# Varying a minibinder against a DUF5071 domain-containing protein

Our target is a DUF5071 domain-containing protein from *Undibacterium*.

Target sequence: MTAAGPVAAVPILEGLFIWLQDINYPIARLIADFLVTVGDPLIPHIKKILRSNDQPWIEFVLDYVVAQLAPEHIHALKAELNQLAMTGMSESGVTAIRIGASVGIWDQKTLNWMLDNNIRACEEFLLELKALKAEASREQQV

Starting binder: SPGDLPVVERPARQHAVYKEGYRQGASEAELARVFNTYFTPEDLKAEVRAVLAVLRADPGADPEHIARHEEALQ

This is the structural model for those sequences.
């Protein structure tokens, strides 16, 4: 009976999240501000999006919904935030780490490990680029 | 085609076409044409009305959210 707010939103939630695929859609921010207030019914929809391969959608949902949720709802997304954090070299991974750290879902040892893992991935990529640059410079010195 | 899709599925289809255009280097004007192919102002207002119906049925709804959605219909 008093569940009119969160329960009444349930039939339309999937459709509402689609507007967050681009935050520049005219009504996207208005919808995001509403979604933040819905509570527990959001969680299954957020999990599905965070598990997708749609990186812009993931980033907008993290920035405009997940980051604004009460800590207990962010804690409910720990598995998905872990998965994103473990990807290495991604904006969504860095954003996931920032959000989870802000509500303390990882102890300091785990957080340091996640950050080191991401740093290592970036260093490996950097070394590859430096090798290519060196190769290109040698070819020009014919 | 856009005309074959239910209105509620058009954001997902438009988004897929938008992302492909962005990946291929489409200009801002080309991307705006993709959006306008899929949506009219009335399509957007239909979504706002759906949220407003939820807000008006919720005794705990924030009056500011109701006012913002009502303004979006103007």
């Amino acid at each position: 009976m008093t569940a009119a707010g969160p329960v009444a939103a349930v039939p339309i939630l999937e459709g509402l999240f689609i507007w967050l695929q681009d935050i520049n859609y005219p009504i996207a921010r208005l919808i995001a501000d509403f979604l933040v207030t819905v509570g527990d019914p959001l969680i299954p929809h957020i999990k599905k999006i965070l598990r997708s391969n749609d990186q812009p959608w993931i980033e907008f949902v993290l920035d405009y919904v997940v980051a604004q949720l009460a800590p207990e709802h962010i804690h409910a997304l720990k598995a998905e935030l872990n998965q994103l954090a473990m990807t290495g070299m991604s904006e969504s991974g860095v954003t996931a780490i920032r959000i989870g750290a802000s509500v303390g879902i990882w102890d300091q040892k785990t957080l340091n490990w996640m950050l080191d893992n991401n740093i290592r991935a970036c260093e490996e990529f950097l070394l590859e680029l430096k090798a290519l640059k060196a190769e290109a410079s040698r070819e020009q010195q014919v | 085609s856009p005309g074959d899709l239910p209105v509620v599925e058009r954001p997902a289809r438009q988004h897929a076409v938008y992302k492909e255009g962005y990946r291929q280097g489409a200009s801002e004007a080309e991307l705006a044409r993709v959006f306008n192919t899929y949506f009219t102002p009335e399509d957007l207002k239909a979504e706002v009305r759906a949220v407003l119906a939820v807000l008006r049925a919720d005794p705990g709804a924030d009056p500011e959210h109701i006012a913002r959605h009502e303004e979006a219909l103007q």

Every structure and binding effect here is computed; nothing has been measured.

## Trial 1: Position 11

We begin by changing binder proline 11 to leucine, and predicted binding is weaker. Pro11, in helix 1, rests against target Ile18 and Trp19. Leucine looks reasonable beside such hydrophobic neighbors, but the variant cannot be placed reliably, so contacts do not explain the loss. The starting design remains our incumbent, the best so far.

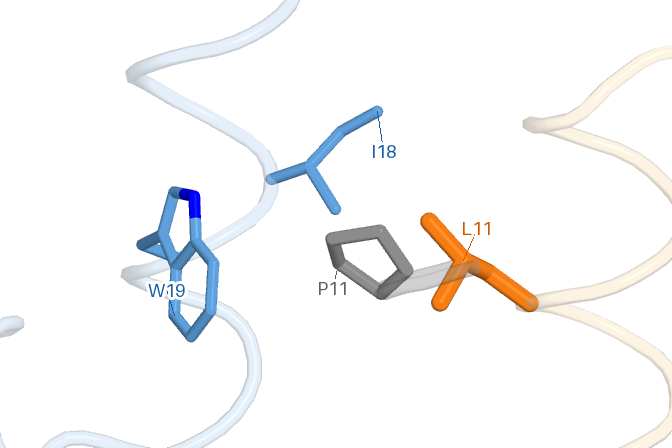
Proline 11 to leucine, overlaid on the earlier pose, with the old side chain gray, the new one orange, and target Ile18 and Trp19 blue. Only one of the repeated predictions is pictured each time, with dashes for its possible hydrogen bonds; the text goes by what most predictions agree on, which may be fewer bonds.

## Trial 2: Positions 18 and 44

Now take tyrosine 18 to glutamine with leucine 44 to phenylalanine. The pair is predicted to weaken binding. Binder Tyr18 only grazes target Asp22, while Leu44, in helix 3, nestles against target Trp19, Pro26 and Ile27. A ring might crowd that spot, but the new geometry is uncertain and neither mutation is tested alone.

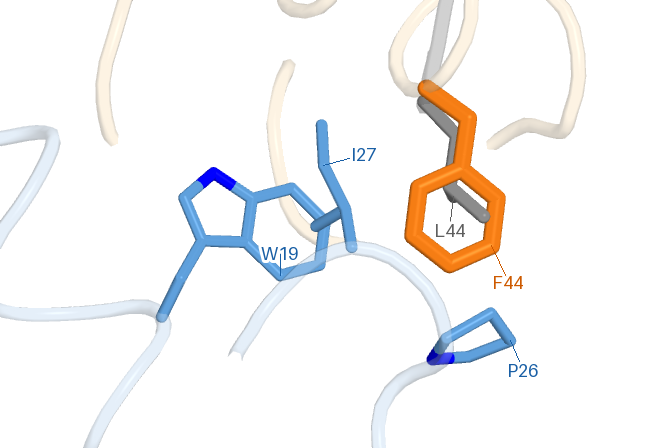
Leucine 44 to phenylalanine, with target Trp19, Pro26 and Ile27.

## Trial 3: Position 54

Changing valine 54 to tryptophan is computed to be unfavorable. This helix 3 valine fits against target Ala8, Ala9 and Phe34. No dependable complex emerges with tryptophan, which may simply be too large.

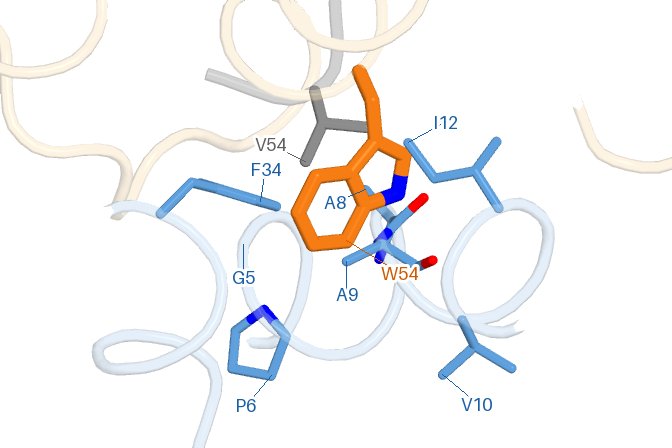
Valine 54 to tryptophan, overlaid on the earlier pose near target Ala8, Ala9 and Phe34.

## Trial 4: Positions 15 and 50

With histidine 15 to glutamine and alanine 50 to valine, the design is predicted to bind worse. Binder His15 lies against target Gln21, and binder Ala50 just reaches target Ile12. The variant's placement is unclear, and we cannot divide the blame.

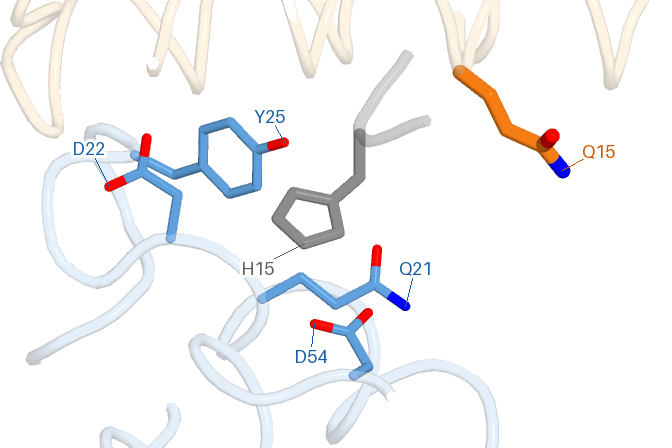
Histidine 15 to glutamine, overlaid on the earlier pose near target Gln21, Tyr25 and Asp54.

## Trial 5: Position 65

Next comes histidine 65 to leucine, and predicted binding is stronger. From helix 4, the histidine only skims target Asp33, Phe34 and Thr37. Leucine settles against Asp33 and Phe34, plausibly because a nonpolar side chain covers the aromatic ring better. Elsewhere, binder Pro11 gains a backbone hydrogen bond to target Tyr25. We carry Leu65 forward.

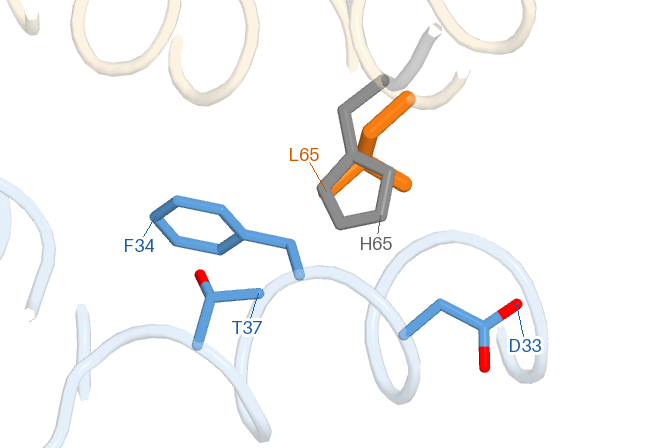
Histidine 65 to leucine, with target Asp33, Phe34 and Thr37.

## Trial 6: Position 11

On this incumbent we try proline 11 to leucine again. It is predicted to bind far worse. Here the proline touches target Ile18, Trp19 and Tyr25, and has that backbone hydrogen bond. Leucine may disturb the arrangement, though we have no trustworthy structure to confirm it.

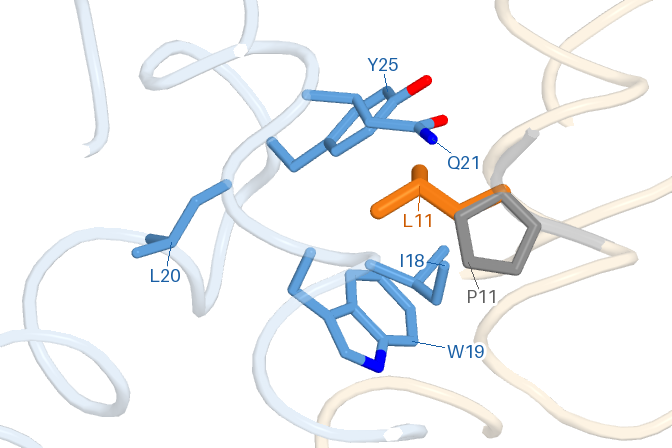
Proline 11 to leucine, overlaid on the earlier pose near target Ile18, Trp19 and Tyr25.

## Trial 7: Positions 14 and 50

Together, glutamine 14 to leucine and alanine 50 to lysine are predicted to strengthen binding. In helix 1, Leu14 gives up glutamine's hydrogen bond to target Tyr25 but still leans on that residue. In helix 3, Lys50 lies against target Ile12, which alanine scarcely reaches, perhaps using its long hydrocarbon stem.

Notice the effects elsewhere: binder His15 gains hydrogen bonds to target Asp54 and, through backbone, Tyr25, while binder Tyr22 gains one to target Asn24. We cannot credit either mutation alone, and both join the incumbent.

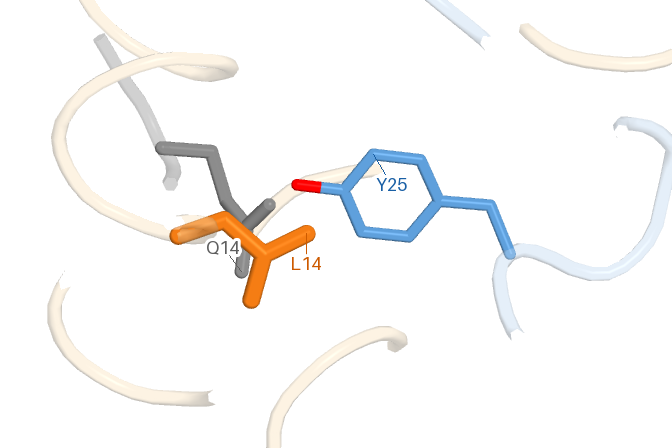
Glutamine 14 to leucine, with target Tyr25.

## Trial 8: Position 58

For aspartate 58 to lysine, predicted binding is much weaker. Asp58 sits in a binder loop against target Pro6, and the variant finds no convincing binding position. We lose no salt bridge to the target, so the contacts leave this large penalty unexplained.

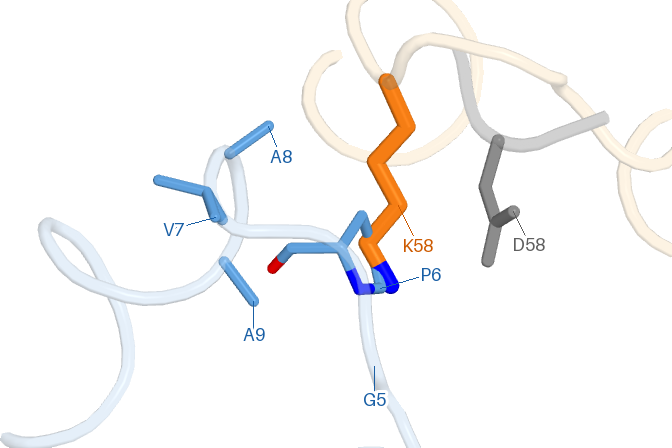
Aspartate 58 to lysine, overlaid on the earlier pose near target Gly5 and Pro6.

## Trial 9: Position 47

Glutamate 47 to methionine is computed to be strongly unfavorable. This helix 3 glutamate lies along target Trp19 and Ile27 and hydrogen-bonds to Trp19. Methionine has similar reach but accepts hydrogen bonds poorly. Its placement is uncertain, so we can only infer that the bond matters.

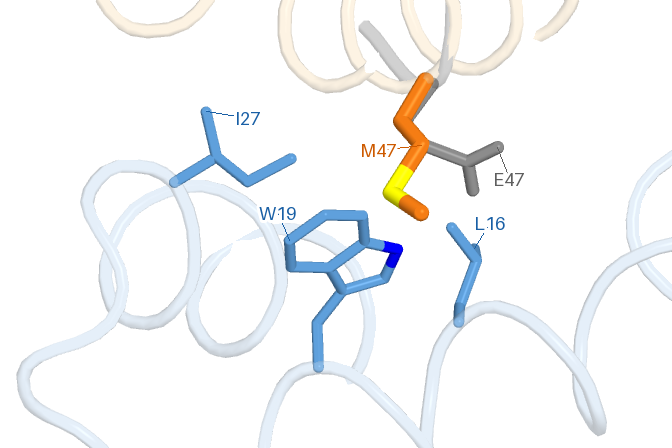
Glutamate 47 to methionine, overlaid on the earlier pose near target Leu16, Trp19 and Ile27.

## Trial 10: Position 15

We turn to histidine 15 to isoleucine, which is predicted to weaken binding greatly. The incumbent's histidine touches target Gln21 and Pro56, besides its hydrogen bonds to Tyr25 and Asp54. Isoleucine's side chain cannot hydrogen-bond, a likely cost, although its contacts remain unresolved.

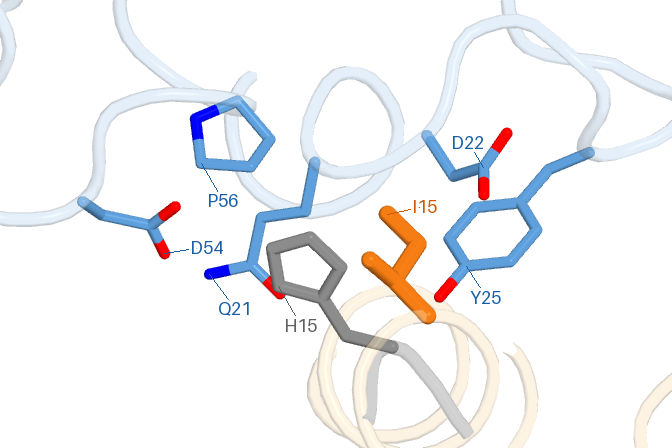
Histidine 15 to isoleucine, overlaid on the earlier pose near target Gln21, Tyr25, Asp54 and Pro56.

## Trial 11: Positions 18 and 47

Combine tyrosine 18 to arginine with glutamate 47 to tryptophan, and the design is predicted to bind worse. Binder Tyr18 rests on target Asp22 and Tyr25; arginine keeps the Tyr25 contact and forms a salt bridge with Asp22. Binder Trp47 meets target Gly15, Leu16 and Trp19, but gives up the Ile27 contact and the hydrogen bond to Trp19. Binder Tyr22 also loses its bond to target Asn24. The losses apparently outweigh the gains, though neither mutation is isolated.

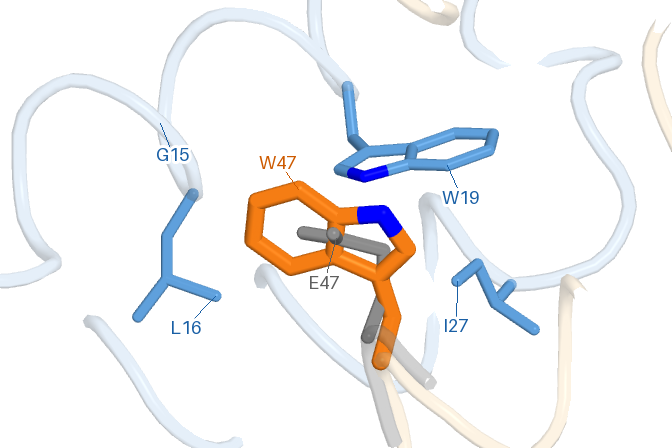
Glutamate 47 to tryptophan, with target Gly15, Leu16, Trp19 and Ile27.

## Trial 12: Position 47

What about glutamate 47 to arginine? Predicted binding is far weaker, with no well-defined complex. Arginine's side chain cannot accept a hydrogen bond from target Trp19. Methionine, tryptophan and arginine all lack glutamate's carboxylate, which suggests that this group is what counts.

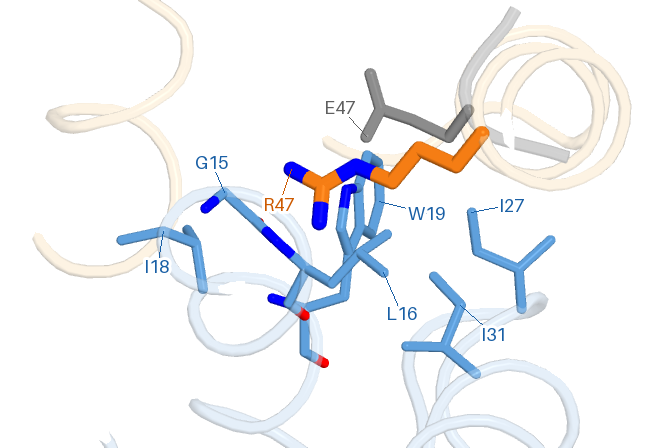
Glutamate 47 to arginine, overlaid on the earlier pose near target Leu16, Trp19 and Ile27.

## Trial 13: Position 19

The mutation of lysine 19 to isoleucine is computed to be highly unfavorable. This helix 1 lysine forms a salt bridge with target Asp54 in the starting design, but in the incumbent it rests against target Pro56. Its charge or flexibility may still help; without a reliable structure for the variant, the cause stays open.

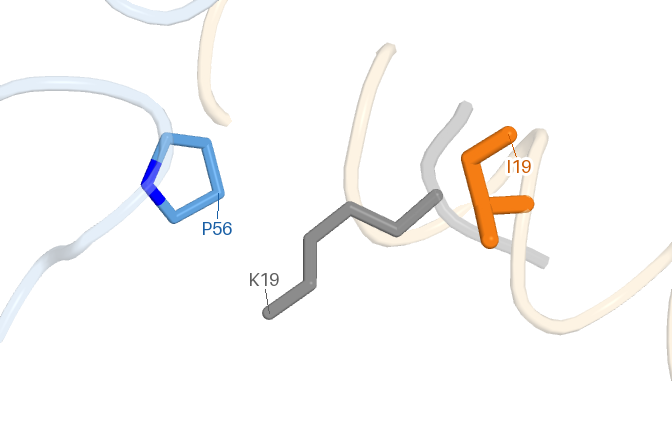
Lysine 19 to isoleucine, overlaid on the earlier pose near target Pro56.

## Trial 14: Position 12

Alanine 12 to histidine leaves predicted binding about the same. From helix 1, alanine brushes target Gln21, and histidine only brushes Ile18 and Gln21. This position seems peripheral here, and the incumbent keeps alanine.

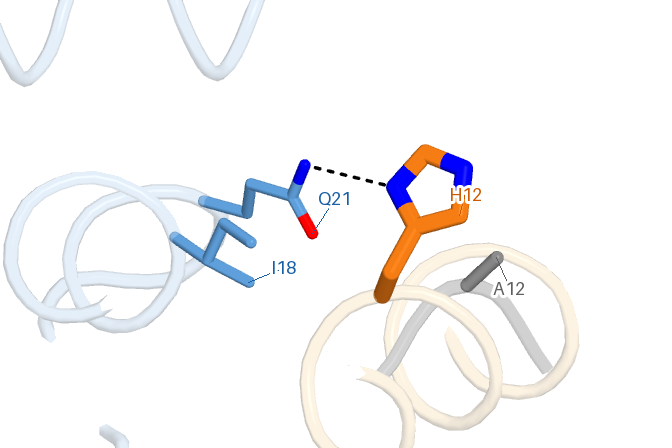
Alanine 12 to histidine, with target Ile18 and Gln21.

## Trial 15: Positions 35 and 68

Now we pair phenylalanine 35 to leucine with arginine 68 to glutamate, and predicted binding is weaker. In helix 2, Phe35 spans target Trp19, Tyr25 and Pro26, whereas leucine reaches only Pro26. In helix 4, Arg68 touches target Leu30 and forms a salt bridge with Asp33; glutamate instead puts two negative charges close together. Binder Val48 picks up target Leu30, but binder Tyr22 loses its bond to target Asn24. Either mutation could account for the decline.

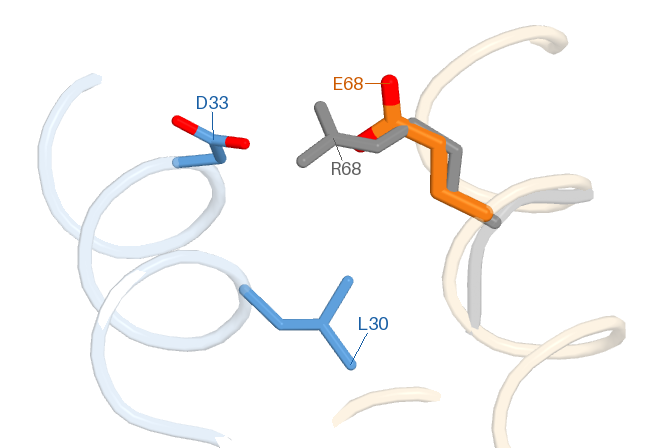
Arginine 68 to glutamate, with target Leu30 and Asp33.

## Trial 16: Position 11

On the current incumbent we try proline 11 to leucine again. It is predicted to bind far better. Proline now touches only target Ile18, while leucine covers Ile18, Trp19 and Tyr25. Binder Val8, Val48 and His15 also gain packing against target Ile18, Ile27 and Asp54, respectively.

Why the reversal? This background differs from that of trial 6 only by Leu14 and Lys50. Perhaps that pair shifts how helix 1 sits, making room for leucine. We keep Leu11.

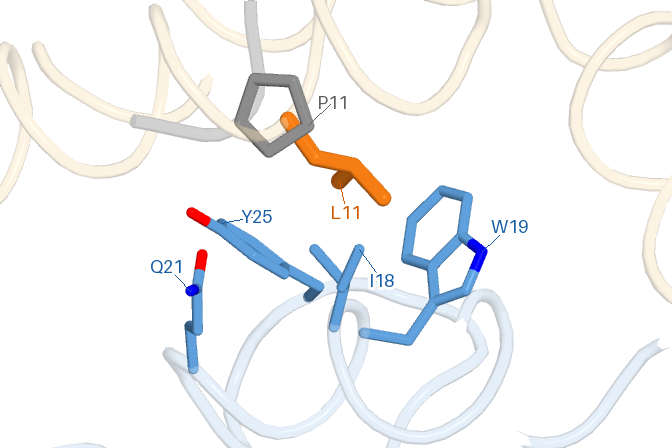
Proline 11 to leucine, with target Ile18, Trp19, Gln21 and Tyr25.

## What this target wants

Our best design carries Leu11, Leu14, Lys50 and Leu65. It is predicted to bind far better than the start, with a confidently modelled interface.

Final binder: SPGDLPVVERLARLHAVYKEGYRQGASEAELARVFNTYFTPEDLKAEVRKVLAVLRADPGADPELIARHEEALQ

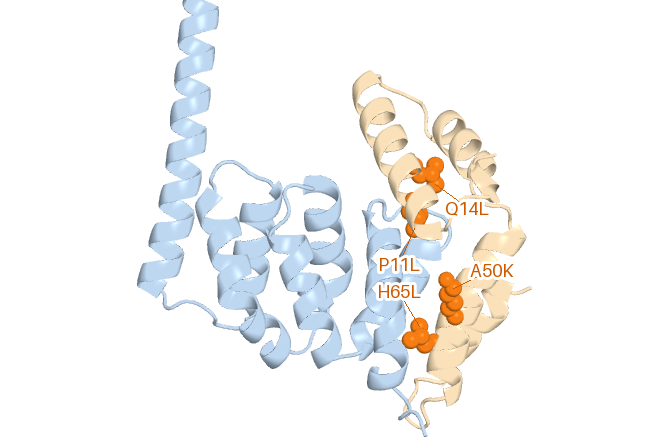
The whole final complex, with the target pale blue, the binder pale orange, and side chains that differ from the start as orange spheres.

First, the predictions favor hydrophobic cover around target Trp19 and its neighbors, supplied by binder Leu11, Phe35, Phe39 and Leu44. Leu11 is favored only in the background containing Leu14 and Lys50, even though neither is a prominent contact in the final complex.

Second, they favor modest aliphatic side chains around target Phe34: binder Val51, Val54, Leu55 and Leu65.

Third, they favor keeping matched polar partners. Binder Glu47 hydrogen-bonds to target Trp19, binder His15 to target Asp54, and binder Arg68 forms a salt bridge with target Asp33.

On the binder, the predictions argue against great bulk at 54, lysine at 58, isoleucine at 15 or 19, and removing the carboxylate at 47. Paired mutations also cast doubt on a ring at 44, a smaller residue at 35 and negative charge at 68. And as position 11 shows, a mutation's predicted effect can reverse when other residues change.